Nanobody mutations against ribosome-binding factor A

Target, ribosome-binding factor A from Similichlamydia: MRRRKARLDSLLREVIGEVIRDRVADPRVSSFLTITEVDVSPDLRRARVGVSILGSQEEREVTLRTLQNMSKFVGTEAARLVTLRYFPSLQFFSDRRIEEAARLEELLRQANYTG

Starting nanobody (VHH): QVQLVETGGGLVQAGGSLRLSCVASGGTFSIYNMGWFRQAPGKERDFVAGIKWSDGKTYYQDSVKGRFTISRDNAKNTVYLQMNSLKPEDTAVYYCKALILRPGRPGPGENVWGRGTLVTVSS

A model of the two together, with the target as the first chain:
């Protein structure tokens, strides 16, 4: 069960990322984003999709809103790339963990390496 | 039909530099944005750097900030990626991507990808 969920989460992250990079051409959606995680619910009906979006706060908000408004389109396109009977509905959220990790790494570089 | 052609890849020693170029051509179009992605063996294609054509704003993945610089030549429909302080972890096929708009076509734009150029950074 946990192995199947982990494989499903990883598969959906790949295909959703591909759809957004290749099939979403709305200028309101930032081309400069990364899908960081997918978490499929236990009943397989919903999936939370983490996105790291580069840009101003306004650009991030517009991107998230637009992705959510087109979530059925993204789901339909992603479903064509997998063999699932029912594709989960997608909920997008802003994932700032990559930004936090990069900030920590920068602080360590500024403090110089002390071995 | 719009084509993107990347040049400038090659083999370089760690700490070295390379400059990638990508030219968009083919028919009548305007560029909304252009950027670079990379794919290391066995990994997903990841965003590296991008530029919005209307205002020239630049965007960088945190792992390349301070080392890579994206720039453009509007007249030539060209984007450049200056890669400095290269690390073995930067080894990948680098792909150019553009979101283009065509005059008189309603609806969303069109995503176009280049064929990629290999960058190998030896230790």
């Amino acid at each position: 069960m946990r192995r199947r969920k982990a494989r499903l989460d990883s598969l959906l992250r790949e295909v959703i990322g591909e759809v957004i990079r290749d099939r979403v051409a709305d200028p309101r959606v930032s081309s400069f984003l990364t899908i960081t995680e997918v978490d499929v619910s236990p009943d397989l009906r919903r999936a939370r999709v983490g996105v790291s979006i580069l840009g101003s706060q306004e650009e991030r908000e517009v991107t998230l809103r637009t992705l959510q408004n087109m979530s059925k389109f993204v789901g339909t396109e992603a479903a064509r790339l997998v063999t699932l009977r029912y594709f989960p509905s997608l909920q997008f959220f802003s994932d700032r963990r990559i930004e936090e990790a990069a900030r920590l790494e920068e602080l360590l570089r500024q403090a110089n390496y002390t071995g | 039909q719009v084509q993107l052609v990347e040049t400038g890849g090659g083999l370089v020693q760690a700490g070295g530099s390379l400059r990638l170029s990508c030219v968009a051509s083919g028919g009548t179009f305007s560029i909304y944005n252009m950027g670079w992605f990379r794919q290391a063996p066995g990994k997903e294609r990841d965003f590296v750097a991008g530029i919005k054509w209307s205002d020239g704003k630049t965007y960088y993945q945190d792992s390349v900030k301070g080392r890579f610089t994206i720039s453009r030549d509007n007249a030539k429909n060209t984007v450049y990626l200056q890669m400095n302080s290269l690390k073995p972890e930067d080894t990948a096929v680098y792909y150019c991507k553009a979101l283009i708009l065509r005059p008189g076509r309603p609806g969303p734009g069109e995503n176009v990808w280049g064929r990629g150029t290999l960058v190998t950074v030896s230790s």

The site centres on target residues R21 to F32, with target R13, E14, L54, G55 and E59 also taking part. The nanobody's CDR3 lies along target R21 to A25, CDR1 meets target P27, S31 and F32, and CDR2 reaches target F32, L54, G55 and E59. Framework residues F37, E44, F47 and W113 add further contacts.

Numbering is sequential along each chain, rather than by an antibody scheme, and residues belong to the nanobody unless marked as the target's. All structures and outcomes here are model predictions, so experiments could show different effects on binding.

1. The first round makes two CDR2 mutations, S54→K and D55→N, at positions with no steady target contact. The variant ranks better than the start, and both mutations are carried forward. Neither new residue holds a contact, but nearby K57 gains a salt bridge with target E59. A more positive loop may suit this acidic side chain, though the share of each mutation is unknown.

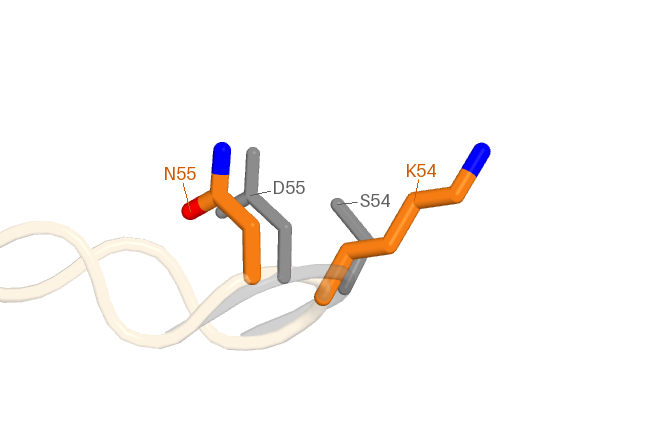
S54→K and D55→N, with old side chains gray and new ones orange; target residues, blue in close-ups, are too distant to appear here. Each close-up shows one of several predicted models, with close polar atoms joined by dashes; the text counts only contacts that most of the models share.

2. Y59→F in CDR2 is paired with P108→G in CDR3. Y59 rests against target F32, L54 and G55 and hydrogen-bonds to target E59, while P108 sits on target A25. The pair underperforms in silico and is dropped. No reliable pose emerges. Loss of the tyrosine's hydrogen-bonding hydroxyl could be responsible, as could a loop loosened by glycine.

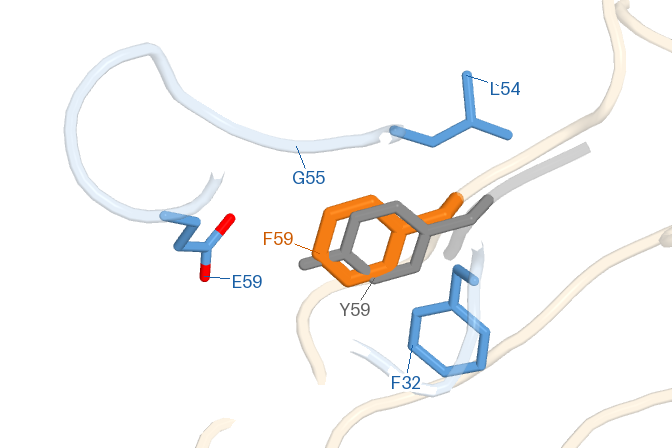
Y59→F beside target F32, L54, G55 and E59.

3. L99→T changes a CDR3 leucine that lies against target A25 and P27. It ranks far worse than the best design so far, so L99 stays. The variant cannot be placed with confidence. Threonine is shorter and more polar, and probably covers this small nonpolar patch poorly.

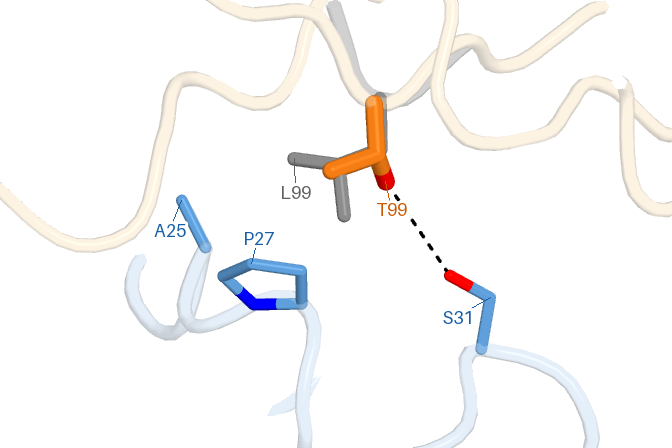
L99→T with target A25, P27 and S31.

4. P108→I replaces the CDR3 proline that rests on target A25. The modelled interface improves, and this becomes the best design so far. I108 has no steady target contact, so the contacts do not explain the gain. One possibility is that the loop settles more easily without proline's constraint on the backbone.

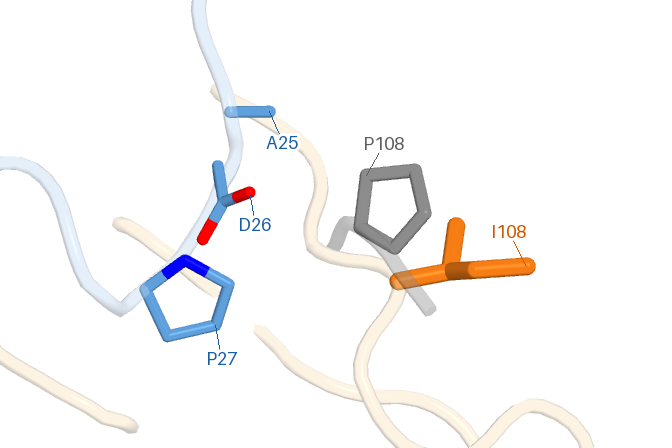
P108→I near target A25, D26 and P27.

5. This round combines Y59→R with L101→F. Y59 contacts target F32, L54, G55 and E59, whereas L101 in CDR3 only grazes target P27. The variant underperforms by a wide margin in silico and is set aside. Its pose is uncertain. Trading an aromatic ring for a flexible, charged chain may spoil the packing, although the bulkier F101 could also contribute.

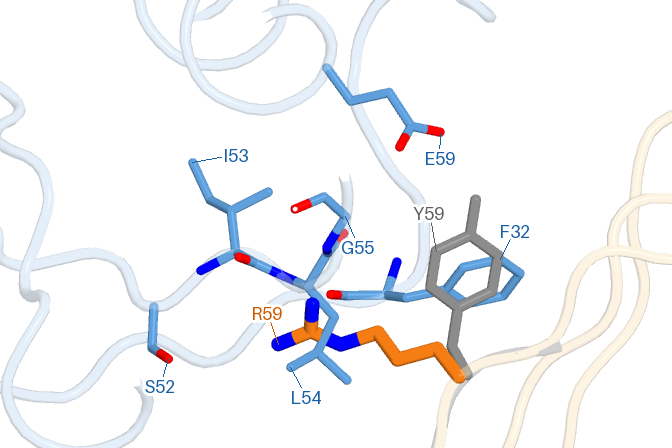
Y59→R laid onto the earlier design's pose, with target F32, L54, G55 and E59.

6. M34→L in CDR1 and G50→T in CDR2 alter residues that each brush target F32. The result ranks far worse, and neither is kept. There is no dependable pose to inspect. Position 34 usually points into the nanobody core, and a glycine site may have little room for a side chain, so either change might distort the surface facing target F32.

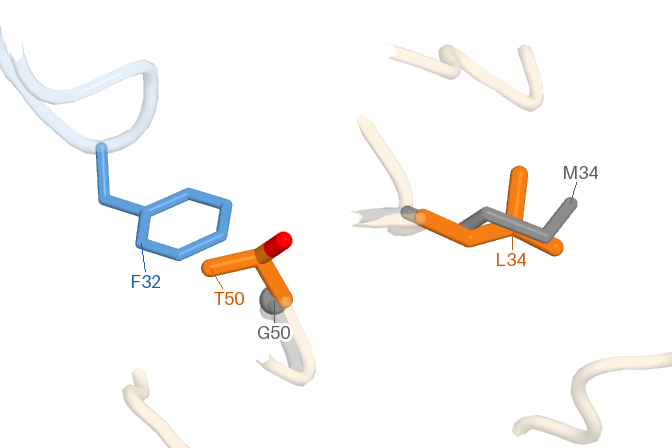
G50→T and M34→L laid onto the earlier design's pose, beside target F32.

7. L99→T is tried again, now in the design carrying I108, where the leucine rests on target A25. Once more it underperforms heavily in silico and is rejected. The pose is again unresolved. The preference for leucine over threonine thus appears to hold with either proline or isoleucine at 108.

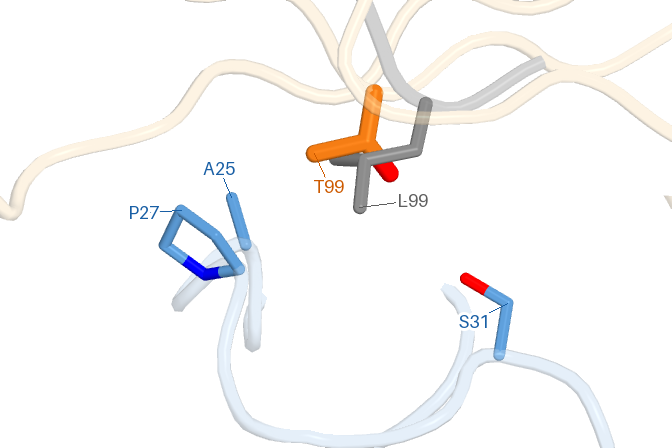
L99→T alongside target A25, P27 and S31.

8. L99→Q puts glutamine in place of the same leucine against target A25. The modelled interface deteriorates sharply, and leucine is retained. No trustworthy placement is found. Glutamine has the reach that threonine lacks, which suggests that length is not enough and that leucine's nonpolar, branched tip matters.

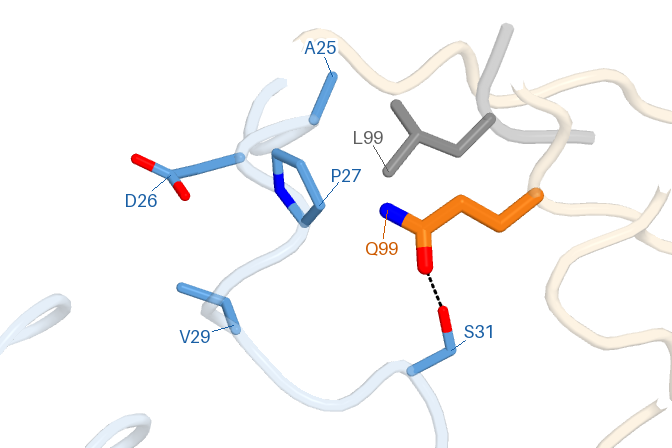
L99→Q among target A25, D26, P27, V29 and S31.

9. Two CDR3 mutations come together, L99→V and N111→W. Both original residues lie against target A25, and N111 also hydrogen-bonds to the backbone of target R21, D22 and V24. The pair ranks far worse and is discarded. Its contacts cannot be read reliably. Tryptophan is unlikely to reproduce the small amide's bonds, and valine may be too short, but this round cannot separate the two effects.

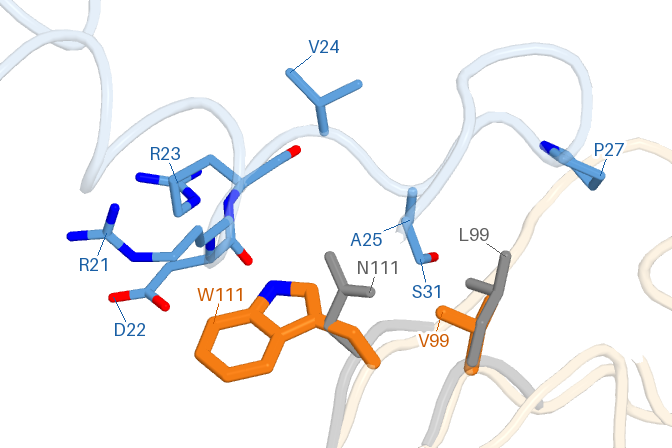
N111→W and L99→V laid onto the earlier design's pose, with target R21 to A25, P27 and S31.

10. I51→D changes a CDR2 residue in marginal contact with target F32. In silico it underperforms badly, leaving the best design so far unchanged. The complex has no well-defined pose. This isoleucine normally faces the domain's interior, so burying a charge may disturb the support beneath CDR2.

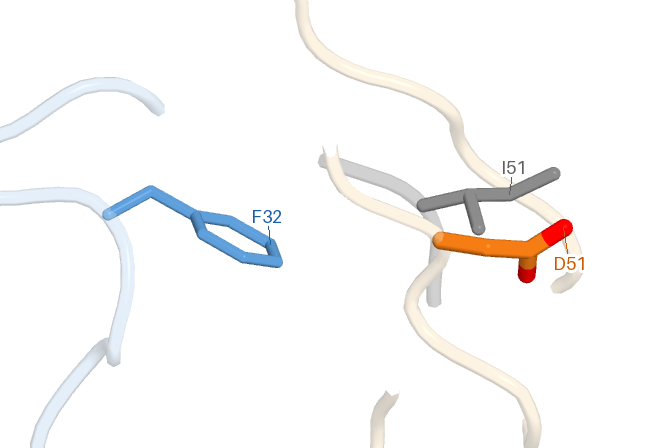
I51→D next to target F32.

11. K57→R accompanies L101→M. K57 forms a salt bridge with target E59, and L101 lightly touches target P27. The variant ranks about level with the best design so far and is not adopted. R57 only skims target E59, and M101 has no lasting contact. Keeping the positive charge at 57 and the nonpolar character at 101 may be sufficient, even without a steady salt bridge from 57.

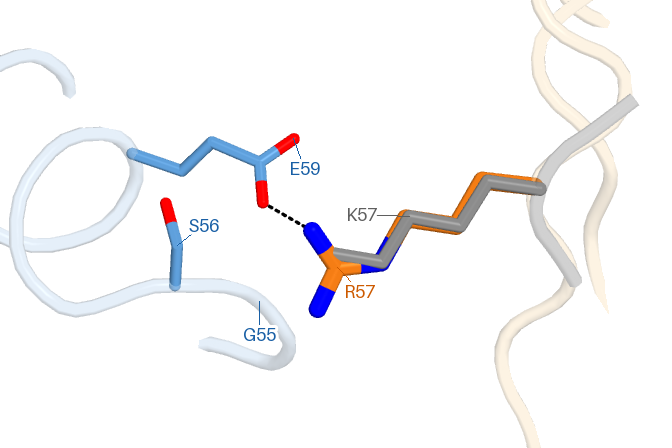
K57→R with target G55, S56 and E59.

12. Y59→R is now made alone, replacing the ring that lies on target F32, L54 and G55 and the hydroxyl that bonds to target E59. It ranks far worse, and Y59 stays. No convincing pose results. Arginine is therefore damaging without the F101 of round 5, probably because any attraction to target E59 cannot make up for tyrosine's fit.

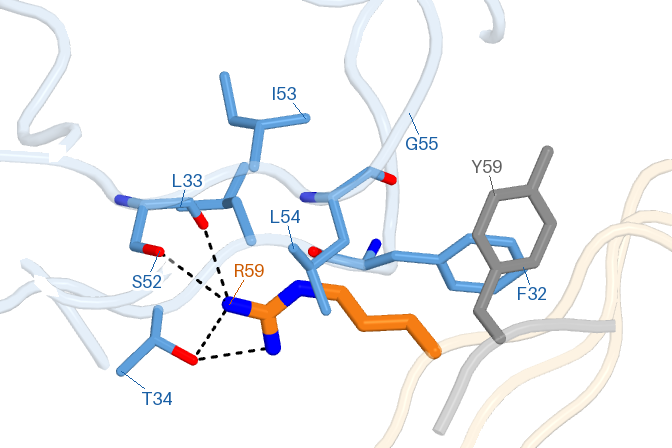
Y59→R near target F32, L33, T34 and S52 to G55.

13. M34→R and G107→E introduce charges into CDR1 and CDR3. M34 makes glancing contact with target F32, as G107 does with target P27. The modelled interface deteriorates severely, and both mutations are dropped. Without a secure pose, the cause is open. Arginine may disrupt the core, or CDR3 may need a backbone shape that glycine adopts most easily.

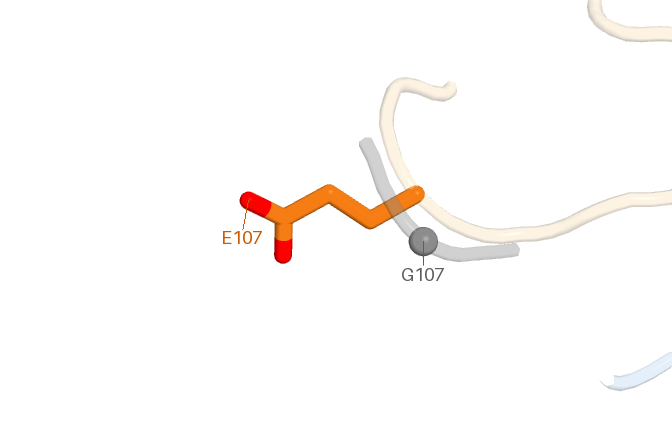
G107→E laid onto the earlier design's pose, with no target residue close enough to draw.

14. This round joins K52→L in CDR2 with E110→W in CDR3. In the best design so far, K52 has a salt bridge with target E59, while E110 just reaches target A25. The combination ranks far worse and is not kept. Its placement is unclear. Leucine cannot form the charge pair, which is a plausible cost, but tryptophan might also crowd the neighbouring CDR3 contacts.

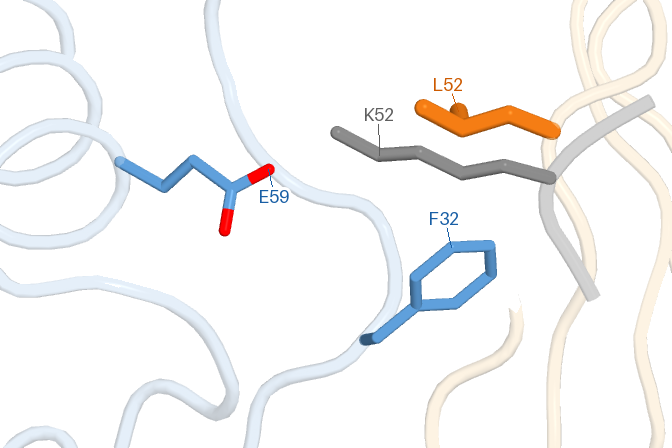
K52→L with target F32 and E59.

15. I51→W enlarges the residue that brushes target F32 from CDR2. The variant strongly underperforms in silico, so I51 remains. W51 still only grazes target F32, and K57 loses its salt bridge with target E59. Together with round 10, this suggests that position 51 shapes CDR2 and tolerates neither a negative charge nor much extra bulk.

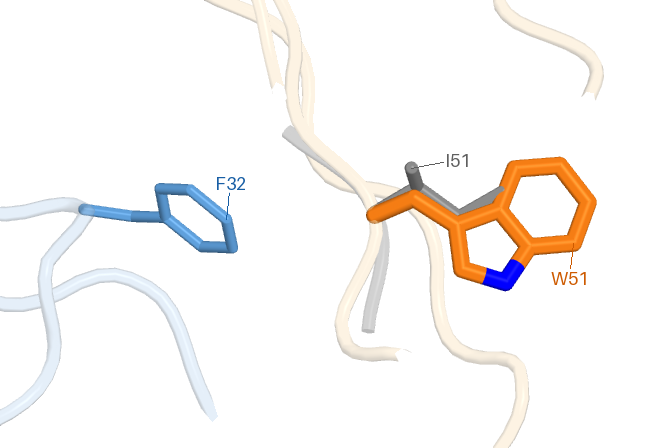
I51→W beside target F32.

16. N33→D in CDR1 is combined with L99→T. N33 hydrogen-bonds to target S31 and lies against target F32, and L99 sits on target A25. The pair ranks worse and is not carried forward. D33 keeps the asparagine's contacts, but T99 only skims target A25 and S31, consistent with poorer packing. K52 trades its salt bridge with target E59 for contact with target F32. The setback is smaller than for L99→T alone in round 7, so D33 may partly compensate.

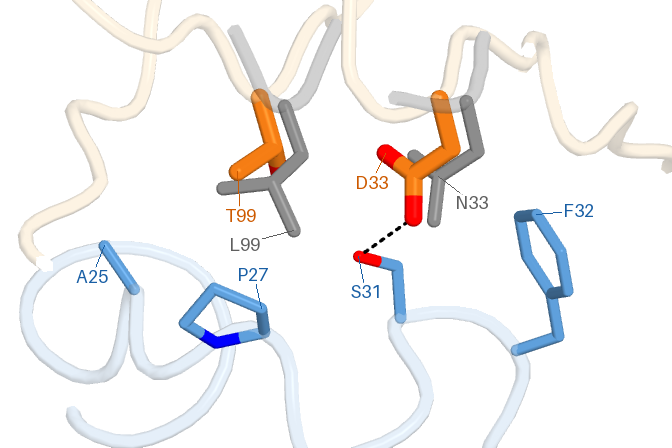
N33→D and L99→T with target A25, P27, S31 and F32.

17. Y59→W comes with G109→F. Y59 spans target F32, L54 and G55 and bonds to target E59, while G109 in CDR3 shares a backbone-to-backbone hydrogen bond with target A25. The modelled interface deteriorates greatly, and neither mutation is retained. W59 keeps only target F32, and F109 leans on target A25 and P27 without the backbone bond. The salt bridge from K52 to target E59 also disappears. Either larger ring could be displacing closely fitted polar contacts.

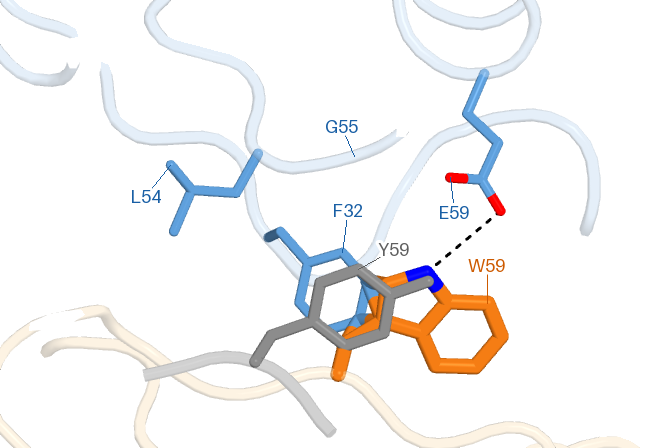
Y59→W with target F32, L54, G55 and E59.

18. Y32→H in CDR1 is paired with I108→E in CDR3. Y32 rests against target P27, and I108 has no steady partner. The variant outperforms the best design so far in silico, and both mutations are kept. H32 preserves the packing and hydrogen-bonds to the backbone of target P27, as Y32 does in the starting design. E108 lightly touches target A25 and P27. The regained bond may explain the improvement, but neither mutation is tested alone.

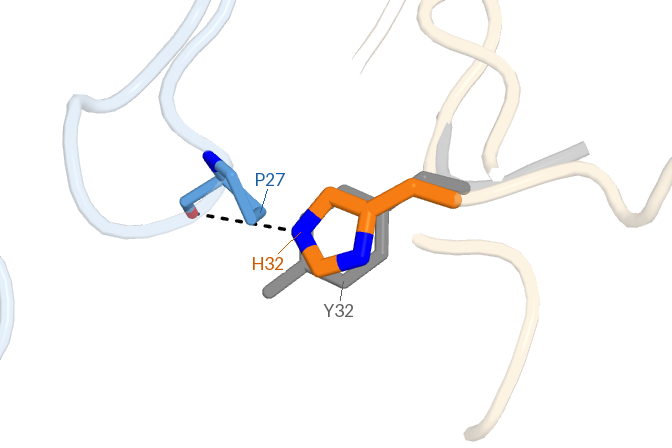
Y32→H beside target P27.

The best design overall comes from round 18: QVQLVETGGGLVQAGGSLRLSCVASGGTFSIHNMGWFRQAPGKERDFVAGIKWKNGKTYYQDSVKGRFTISRDNAKNTVYLQMNSLKPEDTAVYYCKALILRPGRPGEGENVWGRGTLVTVSS

It carries Y32→H, S54→K, D55→N and P108→E relative to the starting design and ranks far better than that design. Confidence in its predicted interface is moderate.

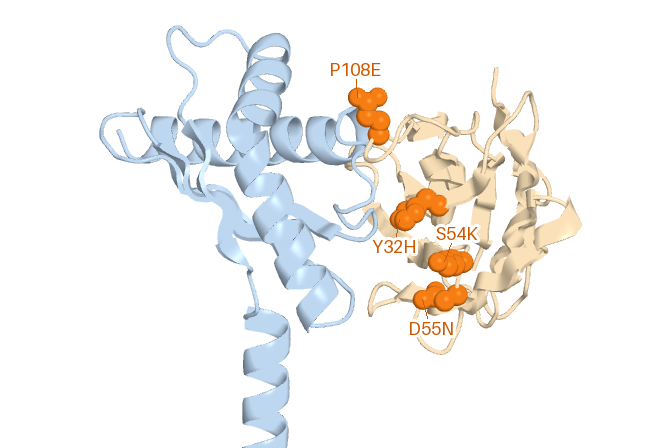
The whole final complex, with the target pale blue, the nanobody pale orange and side chains that differ from the start as orange spheres.

Around target F32 and L54, the predictions favor aromatic packing from F47 and Y59, with the tyrosine also hydrogen-bonding to target E59. They favor a positive CDR2, where K52 and K57 pair with that same glutamate. Along target R21 to P27, they favor nonpolar L99 against target A25 and P27, surrounded by hydrogen bonds to the target backbone from H32, K97, G109 and N111. N33 bonds to target S31, and L101 lies on target P27. Framework F37, E44 and W113 meet target R21, R13 and D22 respectively, though no round tests them.

The modelled gains come from the margins of the interface, at 32, 54, 55 and 108. The predictions argue against polar replacements for L99, arginine at 59, and aspartate or tryptophan at 51, even though I51 hardly contacts the target. Other rings at 59 and changes to M34, G50, K52, G107, G109, E110 and N111 also fare poorly, but are tried only in pairs, so their individual costs remain uncertain.